Nanobody replacements against a Flavobacteriaceae lipocalin-like protein

A glutamate set among valine and isoleucine side chains is the most distinctive residue of this site, which spans several strands and nearby loops of a lipocalin-like domain-containing protein from Flavobacteriaceae. All structures here were predicted, and every binding outcome was computed from them rather than measured.

Target sequence: MNSKRQILKLSLLISMFSLFTACSSDDSKTQNNINYETKILGTWNLISHISSNSITETRTTIVEIGSDYNYTIEFTNNPKFINTNGNYNVNIKETNNQNQTINFNEVINSNANQQEGFHIGEWSINNGKLITRVYDIEPNEPGSYELTTEIVELTDNRLVLKTNNSASSSNNYTVTGNTTLIYER

Starting nanobody: QVQLQESGGGLVQAGGSLRLSCAASGRTKGIYEMGWFRQAPGKEREFVATVRRRSGSIVYADFVKGRFTLSRDNAKNMVYLQMNSLKPEDTAVYYCGALVLKSKFNFTNLKTYWGQGTQVTVSS

The predicted pose of the binder on its target:
């Protein structure tokens, strides 16, 4: 393989990669968004809530495990809203920097008057990811905030959502972790 | 929106004591964690002691070494920092801070609110 053939091989590889990435990505993303927007519609039953988070500065860990699921999420079209209904329990296990552990339970409870849960508000799909948006949070803040969630699996009867919880506040407060929600129907 | 108001700072000789107070008002239901931070001249703001609103779990920075005690009054949305055996290196502006989750269990939408700060000066 001489240097001219080697340069041609590399150039072809880069060109083919660029072509496949540009063409395939754009077409695939658009088709995947449309397919996901169709498949996600309707009502899903929550069957798993698992979260693990760490706070670097305090060396604290927080583990959340759901149970007693009687909770649904509905993705509507025109408009694209999320409706949640029902309840489930979340056991929270906090371990502090002295390895002391505290366990307690919280209840997620949704009805027509109060929407609770990890995903609420408006939804859309962009680049194969679920975007949710909540409006009117505070009078003196922007009118909305967004959450981007990876769609790990979406079939006719199974929906797996994973959100990276990484966040940093100014003044040395850093959270890392993720939340995985599994729905079926 | 959460408002925080500190009090209790001042000048004290080394070995002395001070008690800081912080009152939270506004939309306090979303407070996940509340407590004290400090910033000395030319340094970054650093964690001192915090309490988890729901569980009551308290975390102290390593440098506290038992000299400071955090307590709370949930009914009044108050946290207190009892500072004993004060050293000149404890001199700083002490800020009350509240970490608020904008949606339940979701750390990707957190906001930190700060008070105006209260000066603590420890003379040698």
């Amino acid at each position: 393989m001489n240097s001219k053939r080697q340069i041609l091989k590399l150039s072809l590889l880069i060109s083919m990669f660029s072509l496949f990435t540009a063409c395939s990505s754009d077409d695939s993303k658009t088709q995947n968004n449309i397919n996901y927007e169709t498949k996600i519609l309707g009502t899903w039953n929550l069957i798993s809530h698992i979260s693990s988070n760490s706070i670097t500065e305090t060396r604290t860990t927080i583990v959340e495990i759901g149970s007693d699921y009687n909770y649904t999420i509905e993705f509507t079209n025109n408009p694209k809203f999320i409706n949640t209904n029902g309840n489930y329990n979340v056991n929270i296990k906090e371990t502090n920097n002295q390895n002391q552990t505290i366990n307690f339970n919280e209840v997620i409870n949704s009805n027509a008057n109060q929407q609770e849960g990890f995903h609420i508000g408006e939804w859309s799909i962009n680049n194969g990811k679920l975007i949710t948006r909540v409006y009117d949070i505070e009078p003196n803040e922007p009118g909305s905030y967004e959450l981007t969630t990876e769609i790990v699996e979406l079939t006719d009867n199974r929906l797996v959502l994973k959100t990276n919880n990484s966040a940093s506040s100014s003044n040395n407060y850093t959270v890392t972790g993720n939340t995985t929600l599994i729905y079926e129907r | 929106q959460v408002q925080l108001q500190e009090s209790g700072g001042g000048l004290v000789q080394a070995g002395g004591s001070l008690r800081l107070s912080c009152a939270a008002s506004g939309r306090t239901k979303g407070i996940y964690e509340m407590g004290w931070f400090r910033q000395a001249p030319g340094k970054e703001r650093e964690f001192v002691a915090t309490v988890r609103r729901r569980s009551g779990s308290i975390v102290y920075a390593d440098f506290v070494k038992g000299r400071f005690t955090l307590s709370r009054d949930n009914a009044k949305n108050m946290v207190y920092l009892q500072m004993n055996s004060l050293k000149p290196e404890d001199t700083a502006v002490y800020y009350c801070g509240a970490l608020v989750l904008k949606s339940k269990f979701n750390f990707t939408n957190l906001k930190t609110y700060w008070g105006q700060g209260t000066q603590v000066t420890v003379s040698s």

Numbering runs sequentially along each chain, not by an antibody scheme. Replacements were always in the binder and were judged against the current lead, initially the starting nanobody.

Step 1. R52I, L99P and F107L were predicted to be harmless but no help, and were not kept. In CDR2, Ile52 still touched the target's Glu94 but lacked arginine's salt bridge, which the binder's Arg54 took over, perhaps compensating. In CDR3, Pro99 stayed against the target's Tyr173, while Leu107 kept Asn53 and lost Val175.

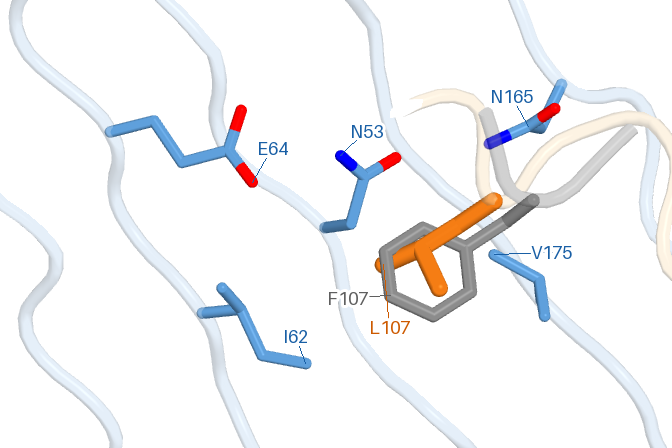
F107L near the target's Asn53 and Val175, with the old side chain gray, the new one orange and target residues blue. The close-ups each come from a single predicted structure, whose polar contacts are dashed; some don't hold up in repeat predictions, and the text doesn't count them.

Step 2. With E33F and K104N, computed binding went down sharply. Phe33 in CDR1 lay against the target's Ile55 and Tyr173 but could not keep glutamate's hydrogen bond to the tyrosine. Asn104 in CDR3 gave up a salt bridge to the target's Glu116 and a hydrogen bond to the Val107 backbone. Either polar loss could have been responsible.

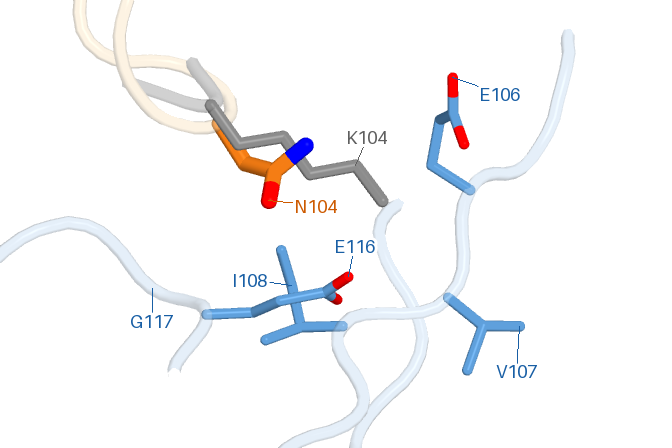
K104N beside the target's Val107, Ile108 and Glu116.

Step 3. Y32V, R52K and S55W brought a large predicted loss. All three weakened links to the target's Glu94: Val32 in CDR1 lost tyrosine's faint contact, Lys52 made no salt bridge, and Trp55 in CDR2 dropped serine's hydrogen bond. The tryptophan's contacts with the target's Ile102 and Phe104 apparently did not make up for this.

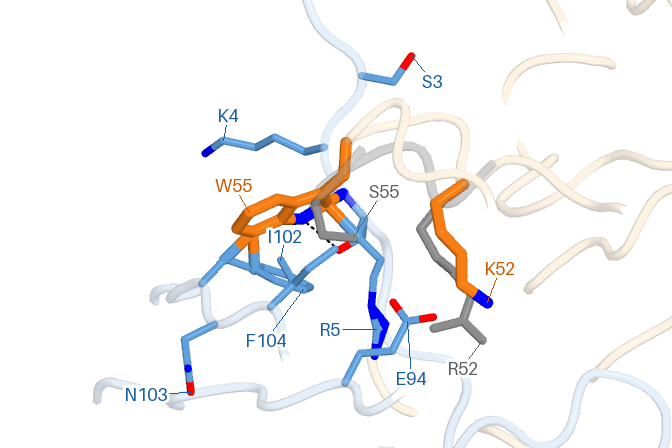
S55W and R52K with the target's Glu94, Ile102 and Phe104.

Step 4. The calculation disfavored G30S, E33G, F107W and T108S. Position 30 made no lasting contact either way, and Gly33 let go of the target's Tyr173. Trp107 reached the target's Ile62 and Asn165 and hydrogen-bonded to Glu64, while its neighbor Ser108 bonded to Asn165. Losing Glu33 may have outweighed these additions.

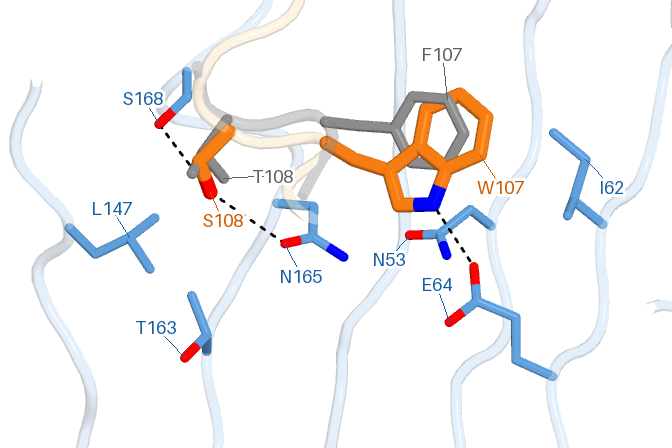
F107W and T108S near the target's Ile62, Glu64 and Asn165.

Step 5. K102P, N106D, F107W and T108S left computed binding about unchanged, so the current lead stayed. Trp107 again bonded to the target's Glu64. Elsewhere in CDR3, Pro102 remained on the target's Tyr145 without lysine's salt bridge to Glu141, and Asp106 and Ser108 only grazed Leu147. A charge beside that leucine and the target's Phe118 may have offset any benefit.

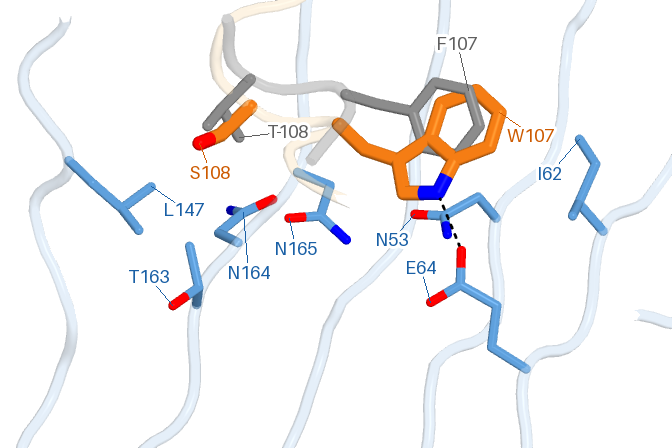
F107W and T108S with the target's Glu64, Leu147 and Asn165.

Step 6. E33L, S103D and F107W were predicted to be harmful. Asp103 in CDR3 preserved serine's hydrogen bond to the target's Tyr145, and Trp107 made broad contacts, but Leu33 touched the target's Tyr173 without bonding to it. As in step 4, the binder's Arg45 also lost its backbone hydrogen bond with the target's Asn172. Removing Glu33 again seemed a likely cost.

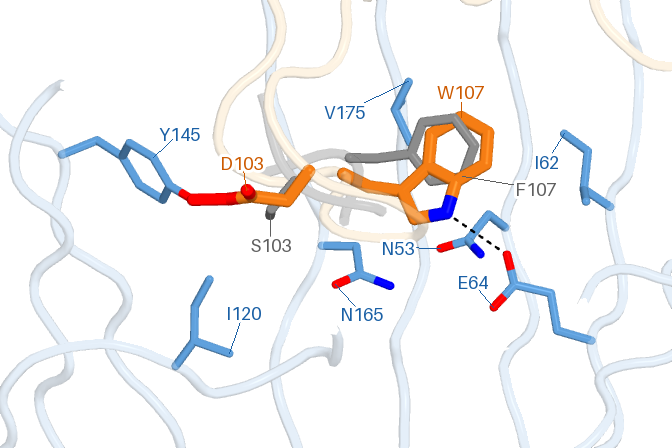
F107W and S103D near the target's Asn53, Glu64 and Tyr145.

Step 7. Computed binding went down with R27K, S55R and F105G. Lys27 in CDR1 kept its contact with the target's Glu138, while Arg55 lost the hydrogen bond to Glu94. Phe105 in CDR3 had covered the target's Val90, Ile92 and Ile108, between Glu64 and Glu106. Glycine had no side chain to fill that space, plausibly the larger cost.

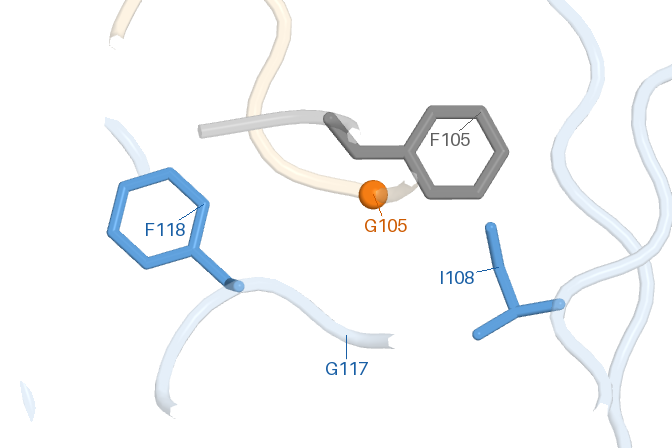
F105G near the target's Ile108, Gly117 and Phe118, with the old binder laid onto the new pose.

Step 8. K102D, S103T and K104E gave a predicted loss. Asp102 gave up the salt bridge to the target's Glu141, and Thr103 the hydrogen bond to Tyr145. Glu104 put negative charge near the target's Glu106 and Glu116, probably turning attraction into repulsion.

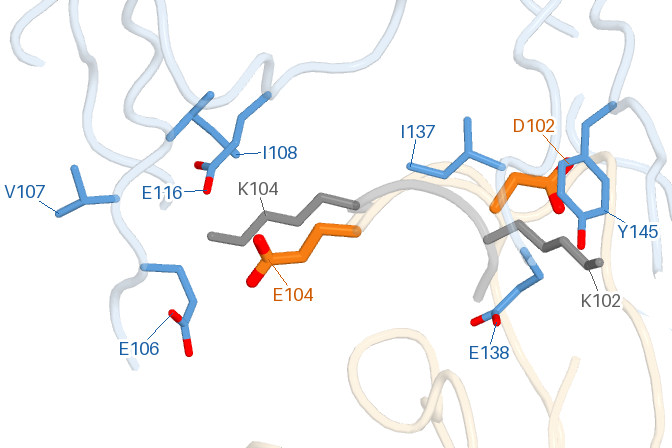
K104E and K102D with the target's Glu106, Glu116 and Tyr145.

Step 9. S57V, V59H and F105E were disfavored by the calculation. The CDR2 replacements added contacts, Val57 with the target's Ile102 and His59 with Thr60 and Asn96. Glu105, however, abandoned the hydrophobic patch and sat near the target's Glu64 and Glu106, where like charges would be expected to repel.

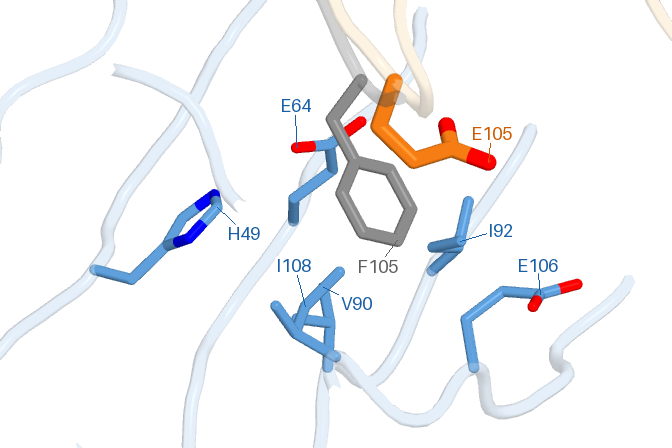
F105E among the target's Glu64, Val90, Ile92 and Glu106.

Step 10. R52Y and S55T lowered computed binding. Tyr52 hydrogen-bonded to the target's Thr58 and Thr60, and Thr55 rested against Ile102 and Phe104. Neither retained its predecessor's interaction with the target's Glu94, which may explain the result.

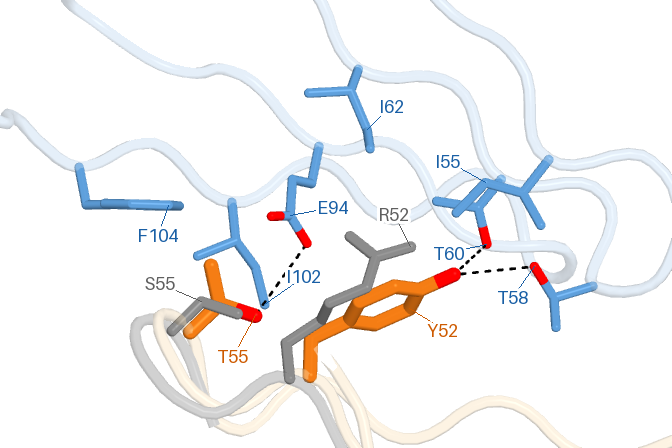
R52Y and S55T near the target's Thr58, Thr60, Glu94 and Phe104.

Step 11. R52F, K102P and F107W produced a large predicted gain and were carried forward. Phe52 lay across the target's Thr60, Ile62 and Glu94, and Pro102 against Tyr145. Trp107 met the target's Asn53, Ile62, Asn165 and Val175, and its ring NH could donate the hydrogen bond to Glu64. Step 5 had shared K102P and F107W without improving, which pointed toward Phe52, although that step's other replacements clouded the comparison.

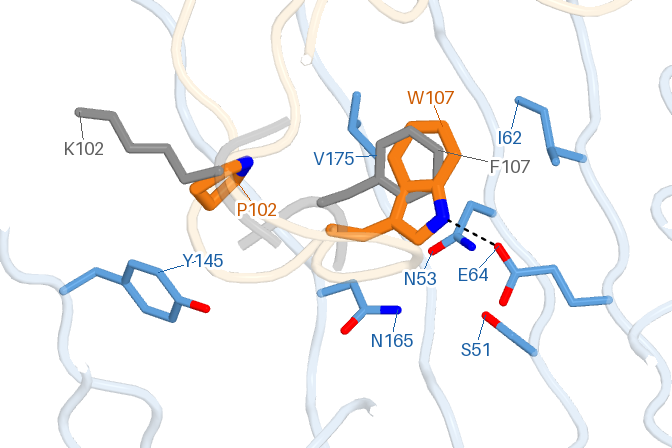
F107W and K102P with the target's Ile62, Glu64, Tyr145 and Val175.

Step 12. S55Y, I58S, F105Y and L110F were predicted to be very harmful. Tyr55 exchanged the hydrogen bond to the target's Glu94 for one to Glu106, and Tyr105 lost the target's His49 and Val90, suggesting little room for a hydroxyl. Ser58 in CDR2 remained peripheral, while Phe110 in CDR3 added contact with the target's Tyr173. The loss could not be assigned to one replacement.

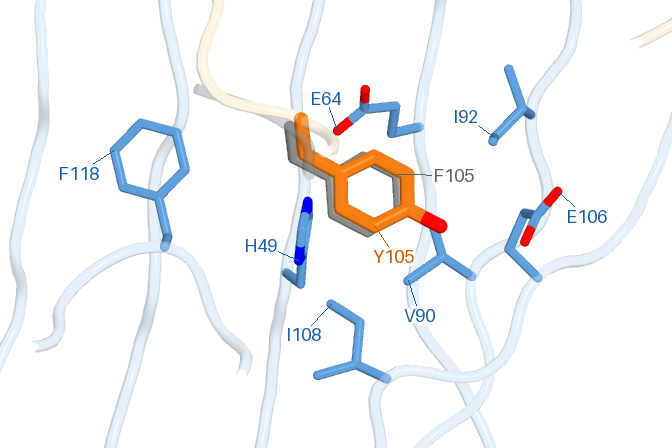
F105Y among the target's His49, Glu64, Val90 and Ile92.

Step 13. The calculation favored S57G and T108S, and both joined the current lead. Position 57 barely reached the target before or after. Ser108 kept threonine's hydrogen bond to the target's Asn165 while losing contact with Leu147. The contacts did not explain the improvement.

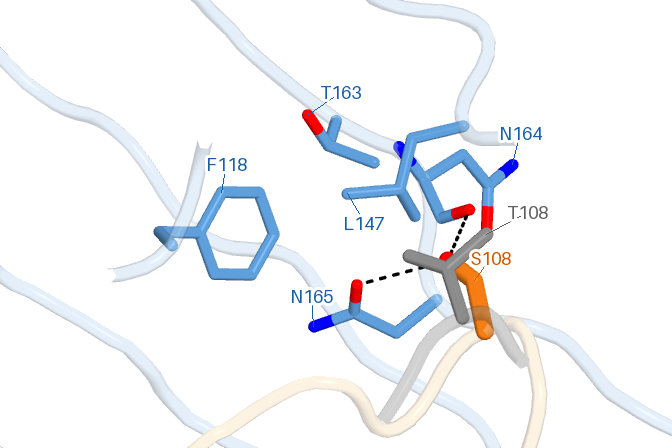
T108S beside the target's Leu147 and Asn165.

Step 14. W107L and N109L sent computed binding steeply down. Leu107 kept the target's Asn53 and Val175 but lost Ile62, Asn165 and the hydrogen bond to Glu64. Leu109 in CDR3 stayed on the target's Tyr145 without asparagine's bond to the Glu146 backbone. Leucine at 107 had seemed tolerable in step 1, but there it replaced phenylalanine, which had fewer interactions to lose.

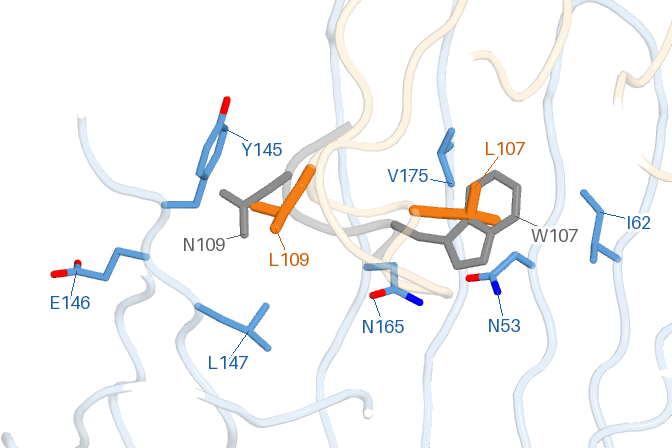
W107L and N109L near the target's Ile62, Glu64, Tyr145 and Glu146.

Step 15. A predicted loss followed R27T and Y32S. In the current lead, Arg27 formed a salt bridge with the target's Asp136 and touched Glu138, while Tyr32 lay on Ile62 and hydrogen-bonded to Glu94. Neither shorter side chain held a lasting contact, so CDR1 probably lost much of its grip.

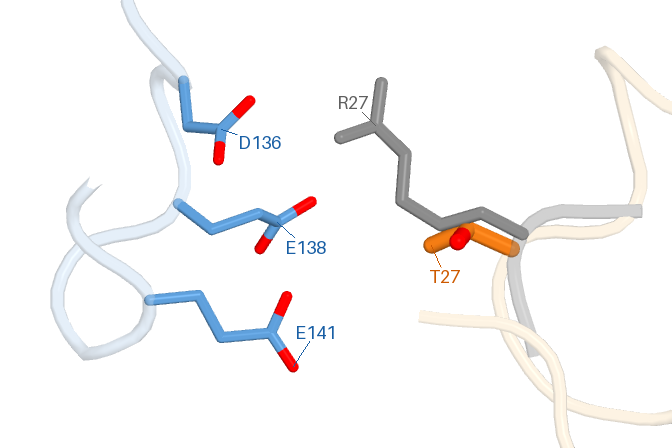
R27T near the target's Asp136, Glu138 and Glu141.

Step 16. N106V, S108G, N109G and T112I were predicted to be helpful and were kept. Val106 settled against the target's Tyr145 and Leu147, which asparagine had only brushed, and Ile112 in CDR3 extended from Tyr173 to Ser168 and Ser169. Gly108 bonded to the target's Asn165 through its backbone, while Gly109 shed the Tyr145 and Glu146 interactions. Added nonpolar contact may have paid for that loss, though no replacement was isolated.

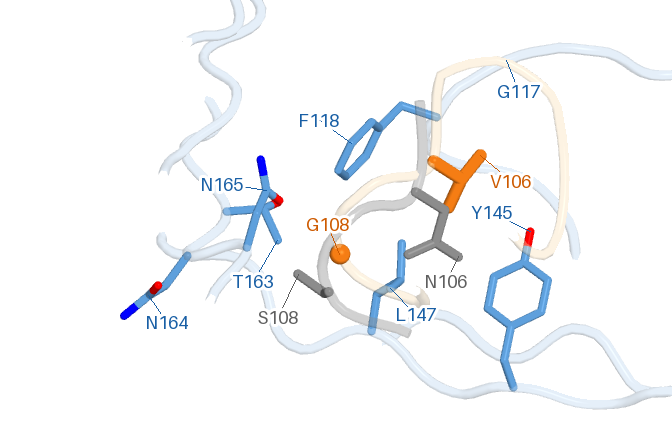
S108G and N106V with the target's Tyr145, Leu147 and Asn165.

The step 16 design was the best overall, with a confidently modelled interface and far better predicted binding than the start. It carried R52F, S57G, K102P, N106V, F107W, T108G, N109G and T112I.

Final nanobody: QVQLQESGGGLVQAGGSLRLSCAASGRTKGIYEMGWFRQAPGKEREFVATVFRRSGGIVYADFVKGRFTLSRDNAKNMVYLQMNSLKPEDTAVYYCGALVLPSKFVWGGLKIYWGQGTQVTVSS

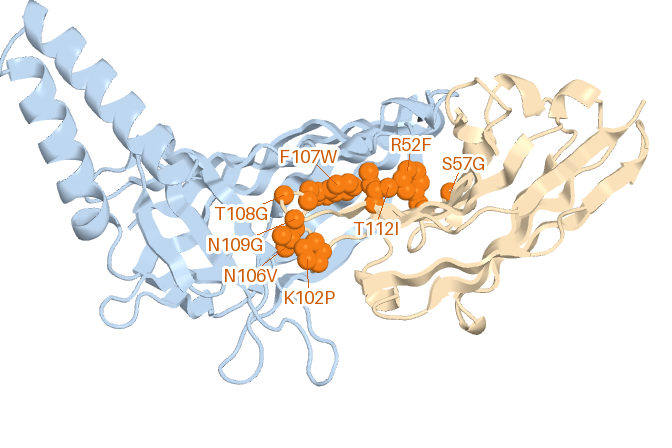
The final complex, with the target pale blue, the binder pale orange and side chains that differ from the start as orange spheres.

The predictions favor aromatic side chains across this target's strands: binder Phe105 over Val90, Ile92 and Ile108, Phe52 over Thr60 and Ile62, and Trp107 beside Ile62 with a hydrogen bond to Glu64. They also favor nonpolar residues at binder positions 106 and 112, facing the target's Leu147 and Tyr173, and accept proline at 102 and small residues at 57, 108 and 109.

Around that core, the favored designs kept specific polar partners: binder Glu33 for the target's Tyr173, Ser55 and Tyr32 for Glu94, Lys104 for Glu116, and Arg27 for the acidic stretch from Asp136 to Glu141. The calculations argue against negative charge at binder positions 104 and 105, anything larger than serine at 55, removing Glu33, and shrinking Phe105 or Trp107. Because every step combined replacements, these preferences remain inferences, firmest where several variants agreed.